The target was a bacterial protein containing a polymerase nucleotidyl transferase domain, and the binder was a 119-residue nanobody.

Target sequence: MDDHTRLLLSAFKSNLSRDTRDRIRSLRVFGSYARGEAEPDSDLDILALVDRWTPELQQAIADAAYRAMWDDDFKVILSPKVFTEEEFLTRLQQGYSFYRSVAKEAIAL

Starting nanobody: QVQLVESGGGLVQPGGSLRLSCAASGSTSGIFLMGWYRQAPGEQRESVASMMSGIPPFYADSVKGRFTISRDNAKNTVALQMNSLKPEDTAVYYCHAITLRNHKNTRYWGQGTQVTVSS

Modelled complex:
């Protein structure tokens, strides 16, 4: 992962309030960035696993990503995907290909 | 494909006001954000303001308190209200949009509208 991407992800994380971070169980990168296949127009896909989903938590995570992107002149697009840990594990156990691919490739932040 | 059309540029005296408008058409359902950039002669294009659904807008420090971005989601338009204009605001203003689809982003630019602030 190159230095620019690491700095952008660091900015995203530091834009999360303590209250928001306390509600997130796991932050991981998945998709083309995790596989080392990212192209200039690839989104930086972020998996956020939370205990309980609320519209406020979804918005707080989106706000943190947007601020990081604005400060970076939108050179890289952050795309956070928010799931409850229970929801993610249930669909993974059911064998859905998306969840299996993400679980295999995801890299901890 | 998205098409962006700007309007509202012109010549204004220092201290005056202008309102720019940008209409998006085409495959607009995937629009992630819309915003305004500007470019003065010999300078790099710089961000002025941006707006994403449900999030307060961001502004360049040089325009905070003077410019206001707003969006009419029903018409897929974004506007930039520019007050207390200064000669240094003179530039071509470009509407900008980013769409997201299939883990990819695509960037679109309008053709630009000239704003000139001069006595």
């Amino acid at each position: 992962m190159d230095d620019h991407t690491r700095l952008l992800l660091s900015a995203f994380k530091s834009n999360l309030s303590r209250d928001t971070r306390d509600r997130i169980r796991s932050l991981r990168v998945f998709g083309s960035y995790a596989r080392g296949e990212a192209e200039p127009d690839s989104d930086l896909d972020i998996l956020a696993l939370v205990d309980r989903w609320t519209p406020e938590l979804q918005q707080a995570i989106a706000d943190a990503a947007y601020r990081a992107m604005w400060d970076d002149d939108f050179k890289v697009i952050l795309s956070p995907k928010v799931f409850t840990e229970e929801e993610f594990l249930t669909r993974l156990q059911q064998g859905y290909s998306f969840y299996r691919s993400v679980a295999k490739e995801a890299i901890a932040l | 494909q998205v098409q962006l059309v700007e309007s509202g540029g012109g010549l204004v005296q220092p201290g005056g006001s202008l309102r720019l408008s940008c209409a998006a058409s085409g495959s607009t359902s995937g629009i992630f954000l819309m915003g305004w950039y500007r470019q003065a002669p010999g300078e790099q294009r710089e961000s002025v303001a941006s707006m994403m659904s449900g999030i307060p807008p961001f502004y360049a420090d040089s325009v905070k308190g003077r410019f206001t971005i707003s969006r009419d989601n029903a018409k897929n338009t974004v506007a930039l209200q520019m007050n207390s204009l200064k000669p240094e605001d003179t530039a071509v203003y470009y509407c900008h949009a980013i769409t997201l689809r299939n883990h990819k982003n695509t960037r679109y630019w309008g053709q630009g509208t000239q704003v000139t602030v001069s006595s």

The site on the target spanned a helical stretch from Q59 to W70, the following loop with F74 and I77, and an acidic loop carrying D41 and D43. Nanobody residues are numbered sequentially along the chain, not by an antibody scheme. All structures and binding outcomes here were computed, and none was measured. Each mutant was built on, and compared with, the parent sequence, meaning the best design up to that point. Mutations always refer to the nanobody.

The first mutant combined P56N and H103N, and the predicted verdict was an equivalent binder. In CDR2, proline and asparagine alike only grazed target Y66. In CDR3, N103 kept the main-chain hydrogen bond to target D43 but lost the histidine's bond to D45, and nanobody K104 lost its backbone bond to D43. Those lost bonds appeared dispensable, and the parent sequence was retained.

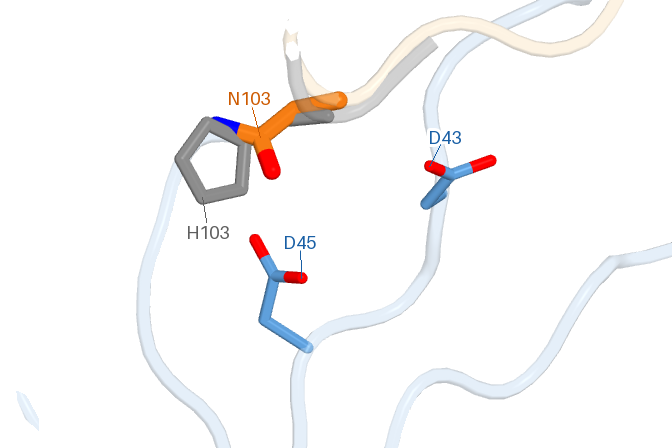
H103N beside target D43 and D45, with the old side chain in gray, the new one in orange and target residues in blue. Each close-up shows one of several predicted models, with close polar atoms joined by dashes; the discussion ignores those that don't recur across predictions.

S50R was predicted to reduce affinity greatly. The CDR2 serine had hydrogen-bonded to target Y66 through both backbone and side chain while resting against W70. With arginine, the complex could not be modelled reliably. A long, charged side chain probably fitted poorly in a spot so close to these aromatic rings.

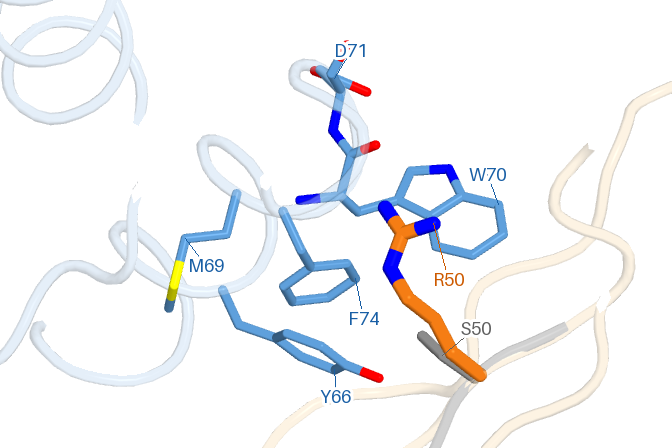
S50R overlaid on the parent pose, with target Y66, M69, W70, D71 and F74.

Swapping in F58W left a far weaker predicted binder. F58, in CDR2, had lain against Y66, R67 and W70 on the target helix, and the mutant had no dependable placement. Tryptophan is also aromatic, so the likely problem was the size or shape of its double ring.

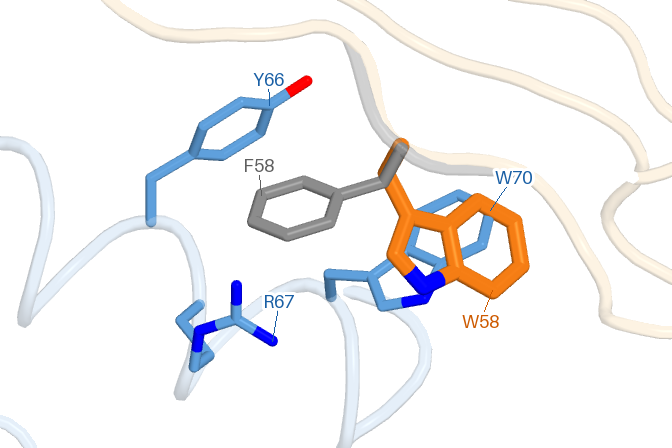
F58W overlaid on the parent pose, with target Y66, R67 and W70.

When G54H and F58G were introduced, the modelled complex was much weaker. G54 had made a backbone hydrogen bond to target Q59, whereas H54 found no consistent partner. G58 only brushed target Y66 and W70, and nanobody M51 lost its backbone bond to Y66. Removing the ring plausibly left a hollow against the helix, although these two CDR2 mutations were not separated.

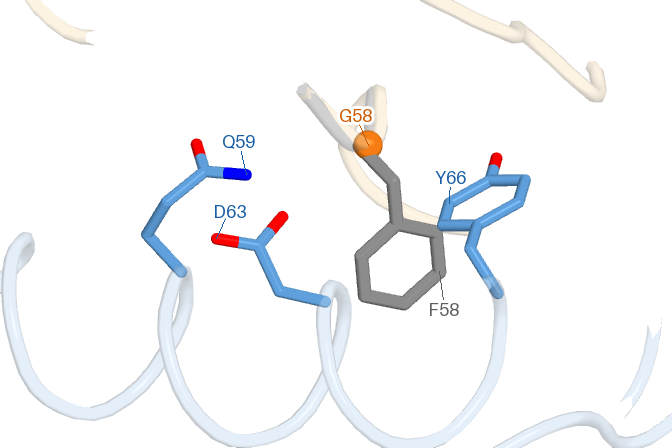
F58G with the parent overlaid on the mutant pose, showing target Q59, D63 and Y66.

Binding by the L33N and L100F mutant was predicted to be severely impaired. L33 in CDR1 had contacted target F74, and L100 in CDR3 had contacted I77. One mutation made a hydrophobic contact polar and the other made one bulkier. With no trustworthy model of the complex, either could have been responsible.

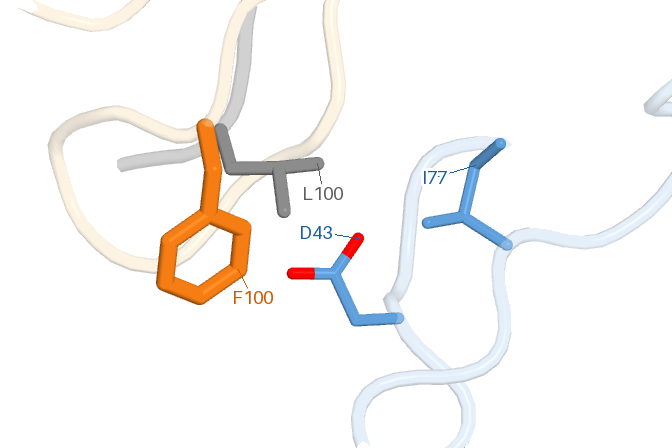
L100F overlaid on the parent pose, with target D43 and I77.

For F32L, the predicted verdict was a comparable binder. The CDR1 phenylalanine had covered target M69 and I77, while leucine just reached I77. Elsewhere, nanobody S50 gained contact with target F74, L100 shifted from I77 to D43, and K104 and N105 lost hydrogen bonds to D43. The interface seemed able to adjust to the smaller side chain, but the mutation was not kept.

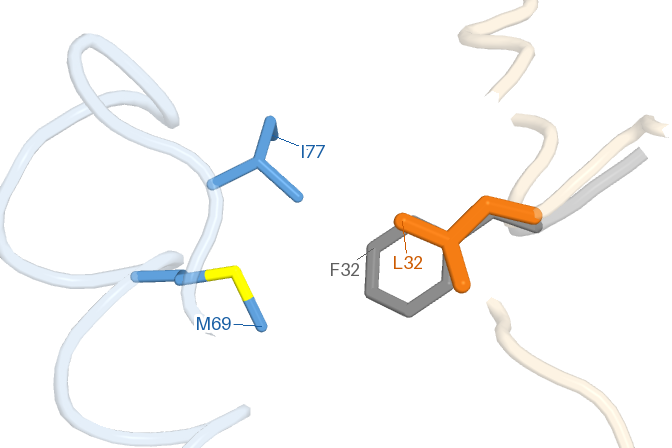
F32L beside target M69 and I77.

Together, S50Q and N105Y were strongly affinity-reducing in the prediction. N105 had tied CDR3 to the target's acidic loop through hydrogen bonds to D41 and D43, and had also touched I77. The mutant could not be placed with confidence. Glutamine again put a longer side chain beside target Y66 and W70, so the tyrosine could not be blamed on this evidence.

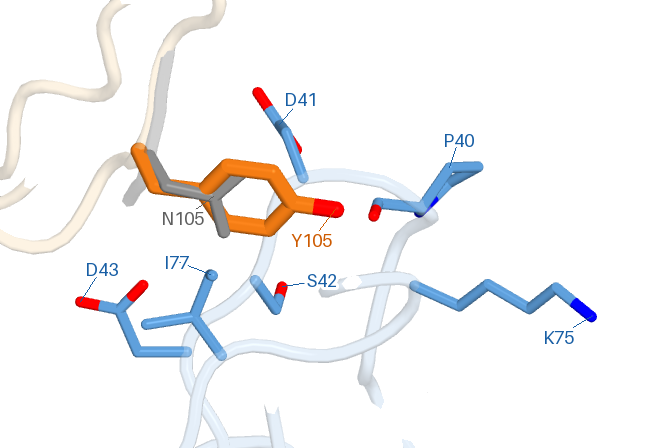
N105Y overlaid on the parent pose, with target P40, D41, S42, D43, K75 and I77.

Swapping in S50D and Y59F gave a much weaker predicted binder. Y59, in CDR2, had made only glancing contact with target W70, and no reliable pose emerged for the mutant. Aspartate was the likelier culprit, since it would replace the serine hydroxyl with a charge among the target's aromatic rings, but it was not tested alone.

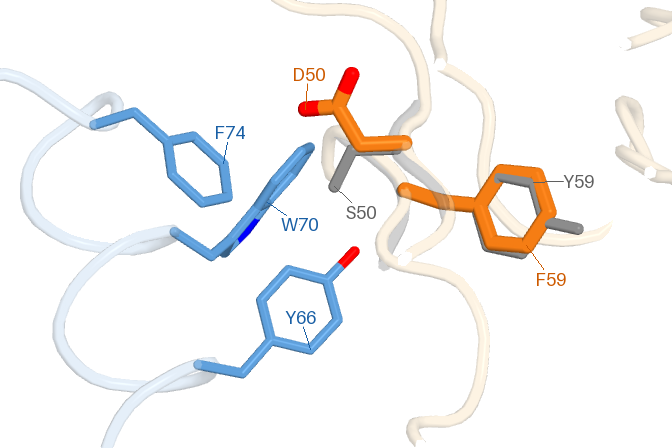
S50D and Y59F overlaid on the parent pose, with target Y66, W70 and F74.

With F58W and R107D, the complex was predicted to be far weaker. R107 in CDR3 had donated a hydrogen bond to the backbone of target F74, which an aspartate side chain would not normally do. The binding geometry was left uncertain, as with F58W alone, so little could be learned about position 107.

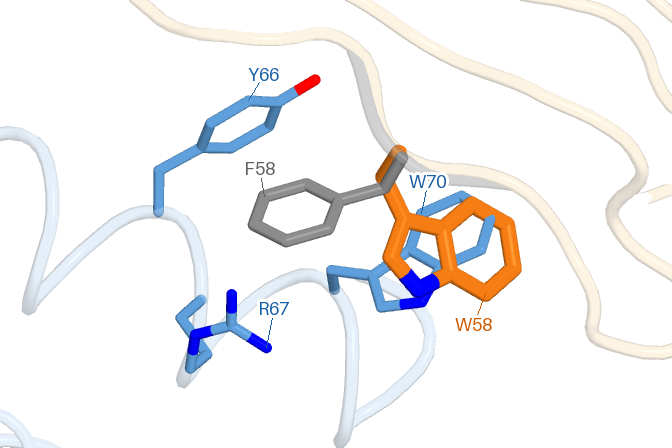
F58W overlaid on the parent pose, with target Y66, R67 and W70.

The L33F and F58A mutant had heavily impaired predicted binding. It added bulk beside target F74 and removed most of the side chain facing Y66, R67 and W70. No convincing arrangement of the complex was found. Crowding at the first position, a gap at the second, or both could have accounted for this.

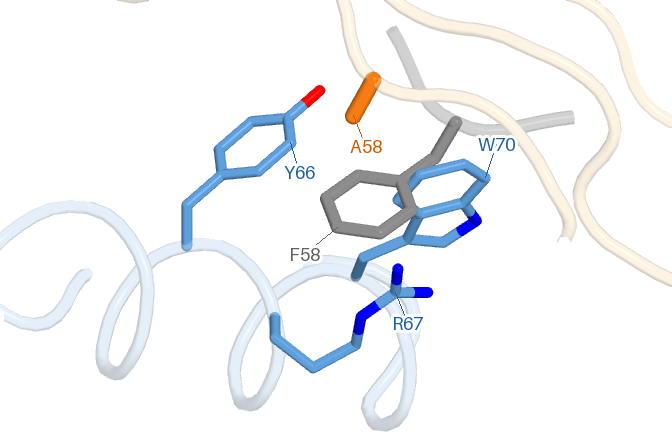
F58A beside target Y66, R67 and W70.

For L33V with F58L, the predicted verdict was an improved binder. V33 still contacted target F74, and L58 still reached Y66, R67 and W70. Unchanged partners did not explain the gain, though slightly smaller hydrophobic side chains may have settled more comfortably against the target's rings. Neither mutation could be credited alone, and both entered the parent sequence.

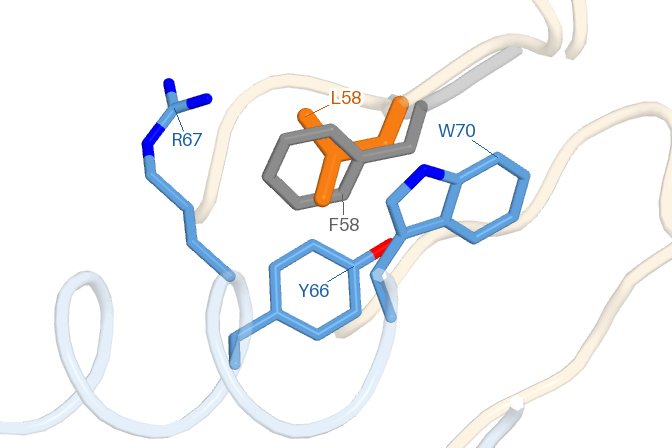
F58L beside target Y66, R67 and W70.

M51F was affinity-neutral in the prediction. This CDR2 residue had engaged target Y66 through a backbone hydrogen bond, and F51 retained only a marginal contact. The new ring apparently found nothing useful to rest against, and the parent sequence kept its methionine.

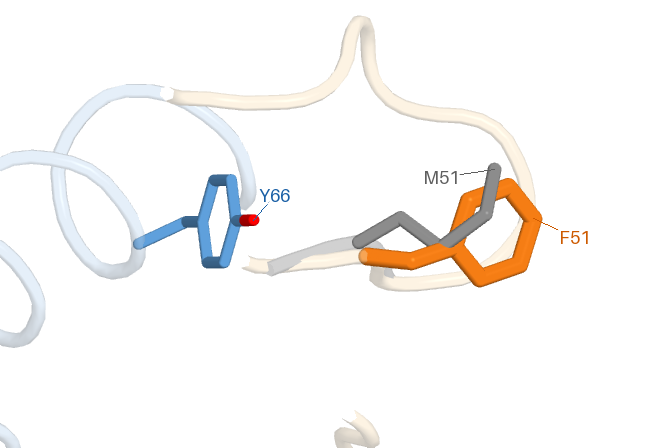
M51F beside target Y66.

Swapping in S50K and R107T left a far weaker predicted binder. K50 kept the backbone bond to target Y66 and touched W70 and F74, but the serine's side-chain hydrogen bond was gone. T107 had no stable contact, whereas arginine had bonded to the backbone of target F74 and K75. Both positions lost polar interactions, and the added lysine contact evidently did not compensate.

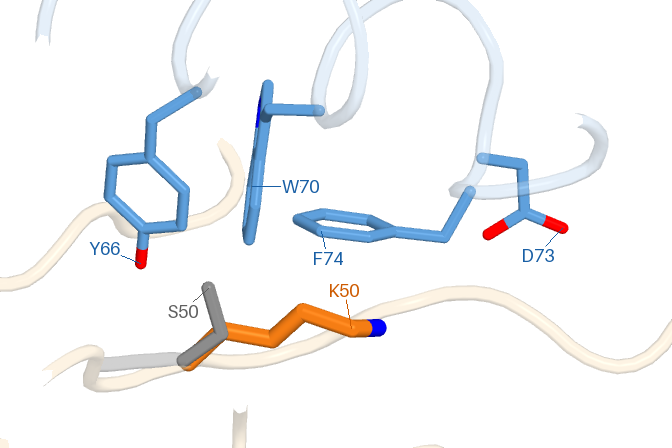
S50K beside target Y66, W70, D73 and F74.

When F32I and R107M were introduced, the modelled complex was much weaker. I32 gave up target M69 and only skimmed I77. M107 grazed target F74 but could not reproduce the arginine's hydrogen bonds to its backbone and that of K75. CDR3 also rearranged its contacts around target D43. Since F32L had been tolerated with a similar shift, suspicion fell on the loss of arginine, though branched isoleucine may behave differently from leucine.

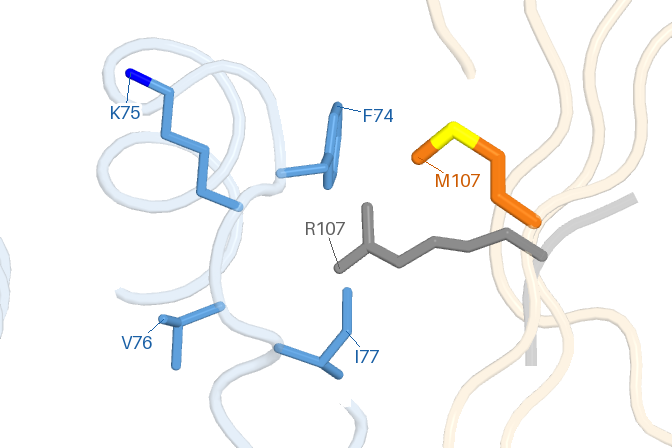
R107M beside target F74, K75, V76 and I77.

Predicted binding of the I98F and R107T mutant was greatly impaired, and the nanobody adopted a different pose. I98 in CDR3 had sat against target F74 and I77, but F98 lay against A62, Y66 and M69. T107 touched target I77 instead of bonding to the backbone of F74 and K75. Extra bulk, the missing arginine or both may have dislodged the loop.

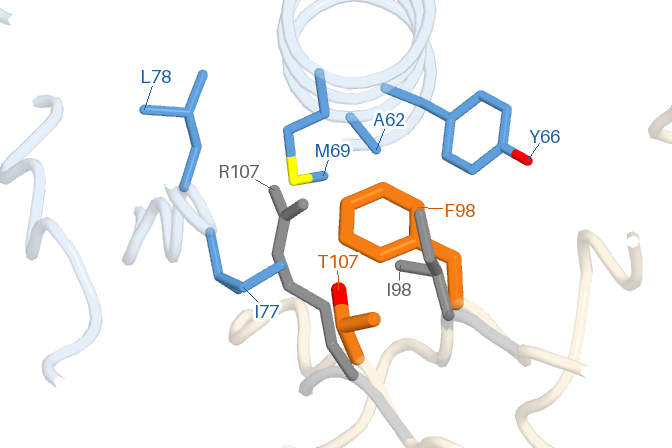
I98F and R107T with the parent overlaid on the mutant pose, showing target A62, Y66, M69, I77 and L78.

For M52R with N105K, the predicted verdict was a stronger binder. R52 in CDR2 lay against target Y66, as methionine had. K105 kept the main-chain bond to target D41 and the contact with I77, but traded bonds to D43 for bonds to the backbone of F74 and K75. Nanobody F32, Y37 and L100 gained contacts, while I55, H103 and K104 lost some. Lysine's reach to the target backbone and the added positive charge near an acidic site were plausible contributors, but neither mutation was isolated. Both were carried forward.

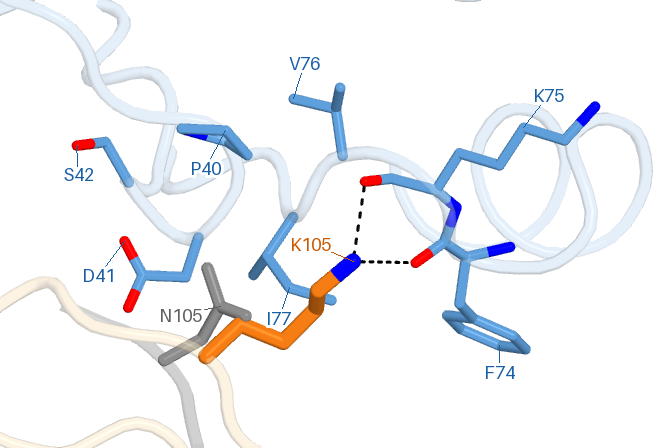
N105K beside target P40, D41, S42, F74, K75, V76 and I77.

I55L was predicted to enhance affinity. The CDR2 isoleucine had contacted target A62 and Y66, and leucine kept these while also reaching D63. The two side chains are equal in size and similarly hydrophobic, so moving the branch outward probably gave a better fit along the helix. L55 joined the parent sequence.

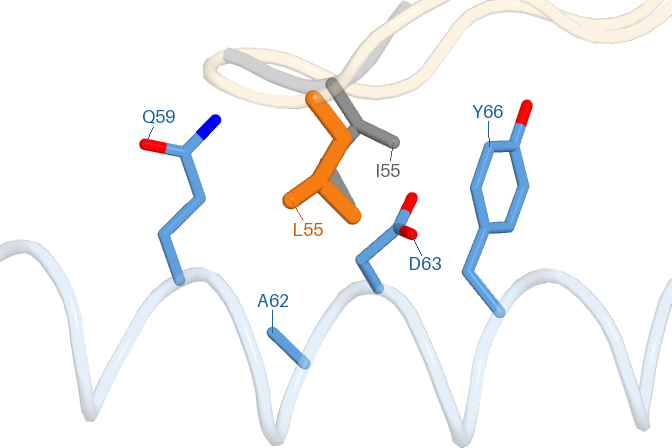
I55L beside target Q59, A62, D63 and Y66.

Swapping in F32Y left an equally good predicted binder. Tyrosine covered target M69 and I77 just as phenylalanine had, while nanobody V33 lost a contact with Y66. The hydroxyl gained no hydrogen bond to the target and seemed to add nothing, so F32 stayed.

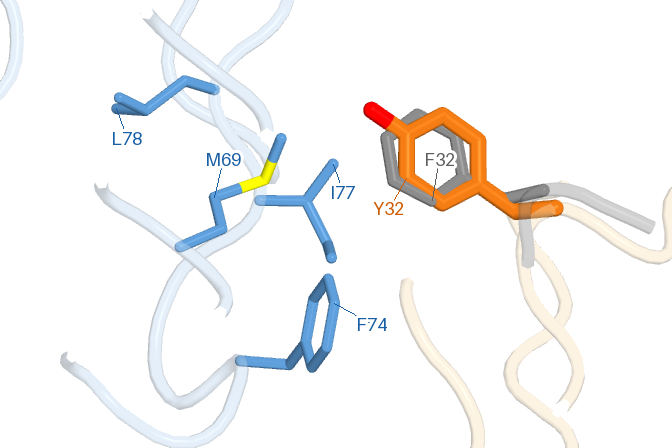
F32Y beside target M69, F74, I77 and L78.

When L100R was introduced, the modelled complex was weaker. Leucine had touched target D43 and I77. Arginine kept I77 and formed a salt bridge with D43, but it also came close to the positively charged target K81, and nanobody V33 and H103 lost contact with Y66 and D43, respectively. Repulsion and poorer packing may have outweighed the salt bridge, and the mutation was dropped.

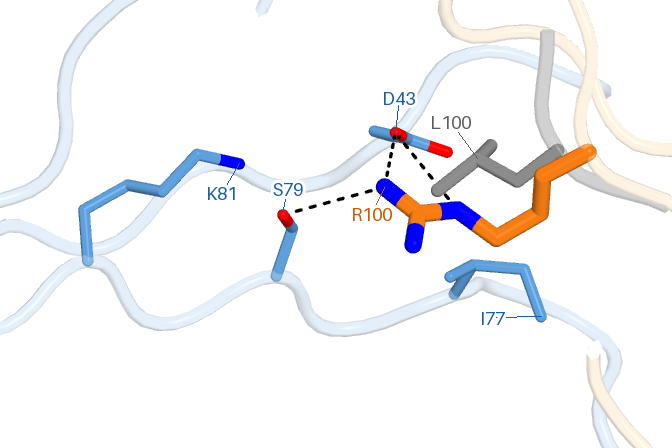
L100R beside target D43, I77, S79 and K81.

The best design overall carried L33V, M52R, I55L, F58L and N105K. It was predicted to bind far better than the starting nanobody, with a confidently modelled interface.

Final nanobody: QVQLVESGGGLVQPGGSLRLSCAASGSTSGIFVMGWYRQAPGEQRESVASMRSGLPPLYADSVKGRFTISRDNAKNTVALQMNSLKPEDTAVYYCHAITLRNHKKTRYWGQGTQVTVSS

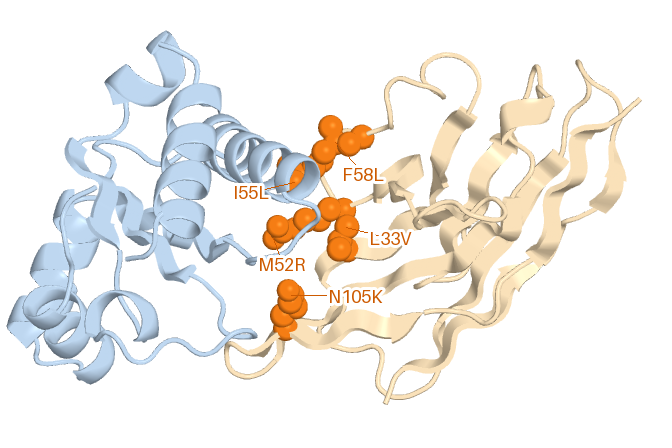
The final complex, with the target in pale blue, the nanobody in pale orange and side chains that differ from the start as orange spheres.

Overall, the predictions favored a close, largely hydrophobic fit over target Y66, W70, F74 and I77. On the nanobody, this meant leucines at 55 and 58 against the helix, valine at 33 and isoleucine at 98 against F74, and leucine at 100 against I77. Position 50 favored a small, neutral serine hydrogen-bonded to target Y66, as every replacement tried there came with a large predicted loss. Position 32 accepted phenylalanine, tyrosine or leucine.

The polar part of the site favored main-chain bonds from nanobody 103 and 105 to target D43 and D41, a salt bridge from K104 to D41, and long basic side chains at 105 and 107 reaching the backbone around target F74. The predictions argued most directly against tryptophan at 58, arginine at 50 and arginine at 100, near target K81. They also disfavored glycine or alanine at 58, phenylalanine at 33 or 98, and the loss of R107, although those were seen only alongside other mutations.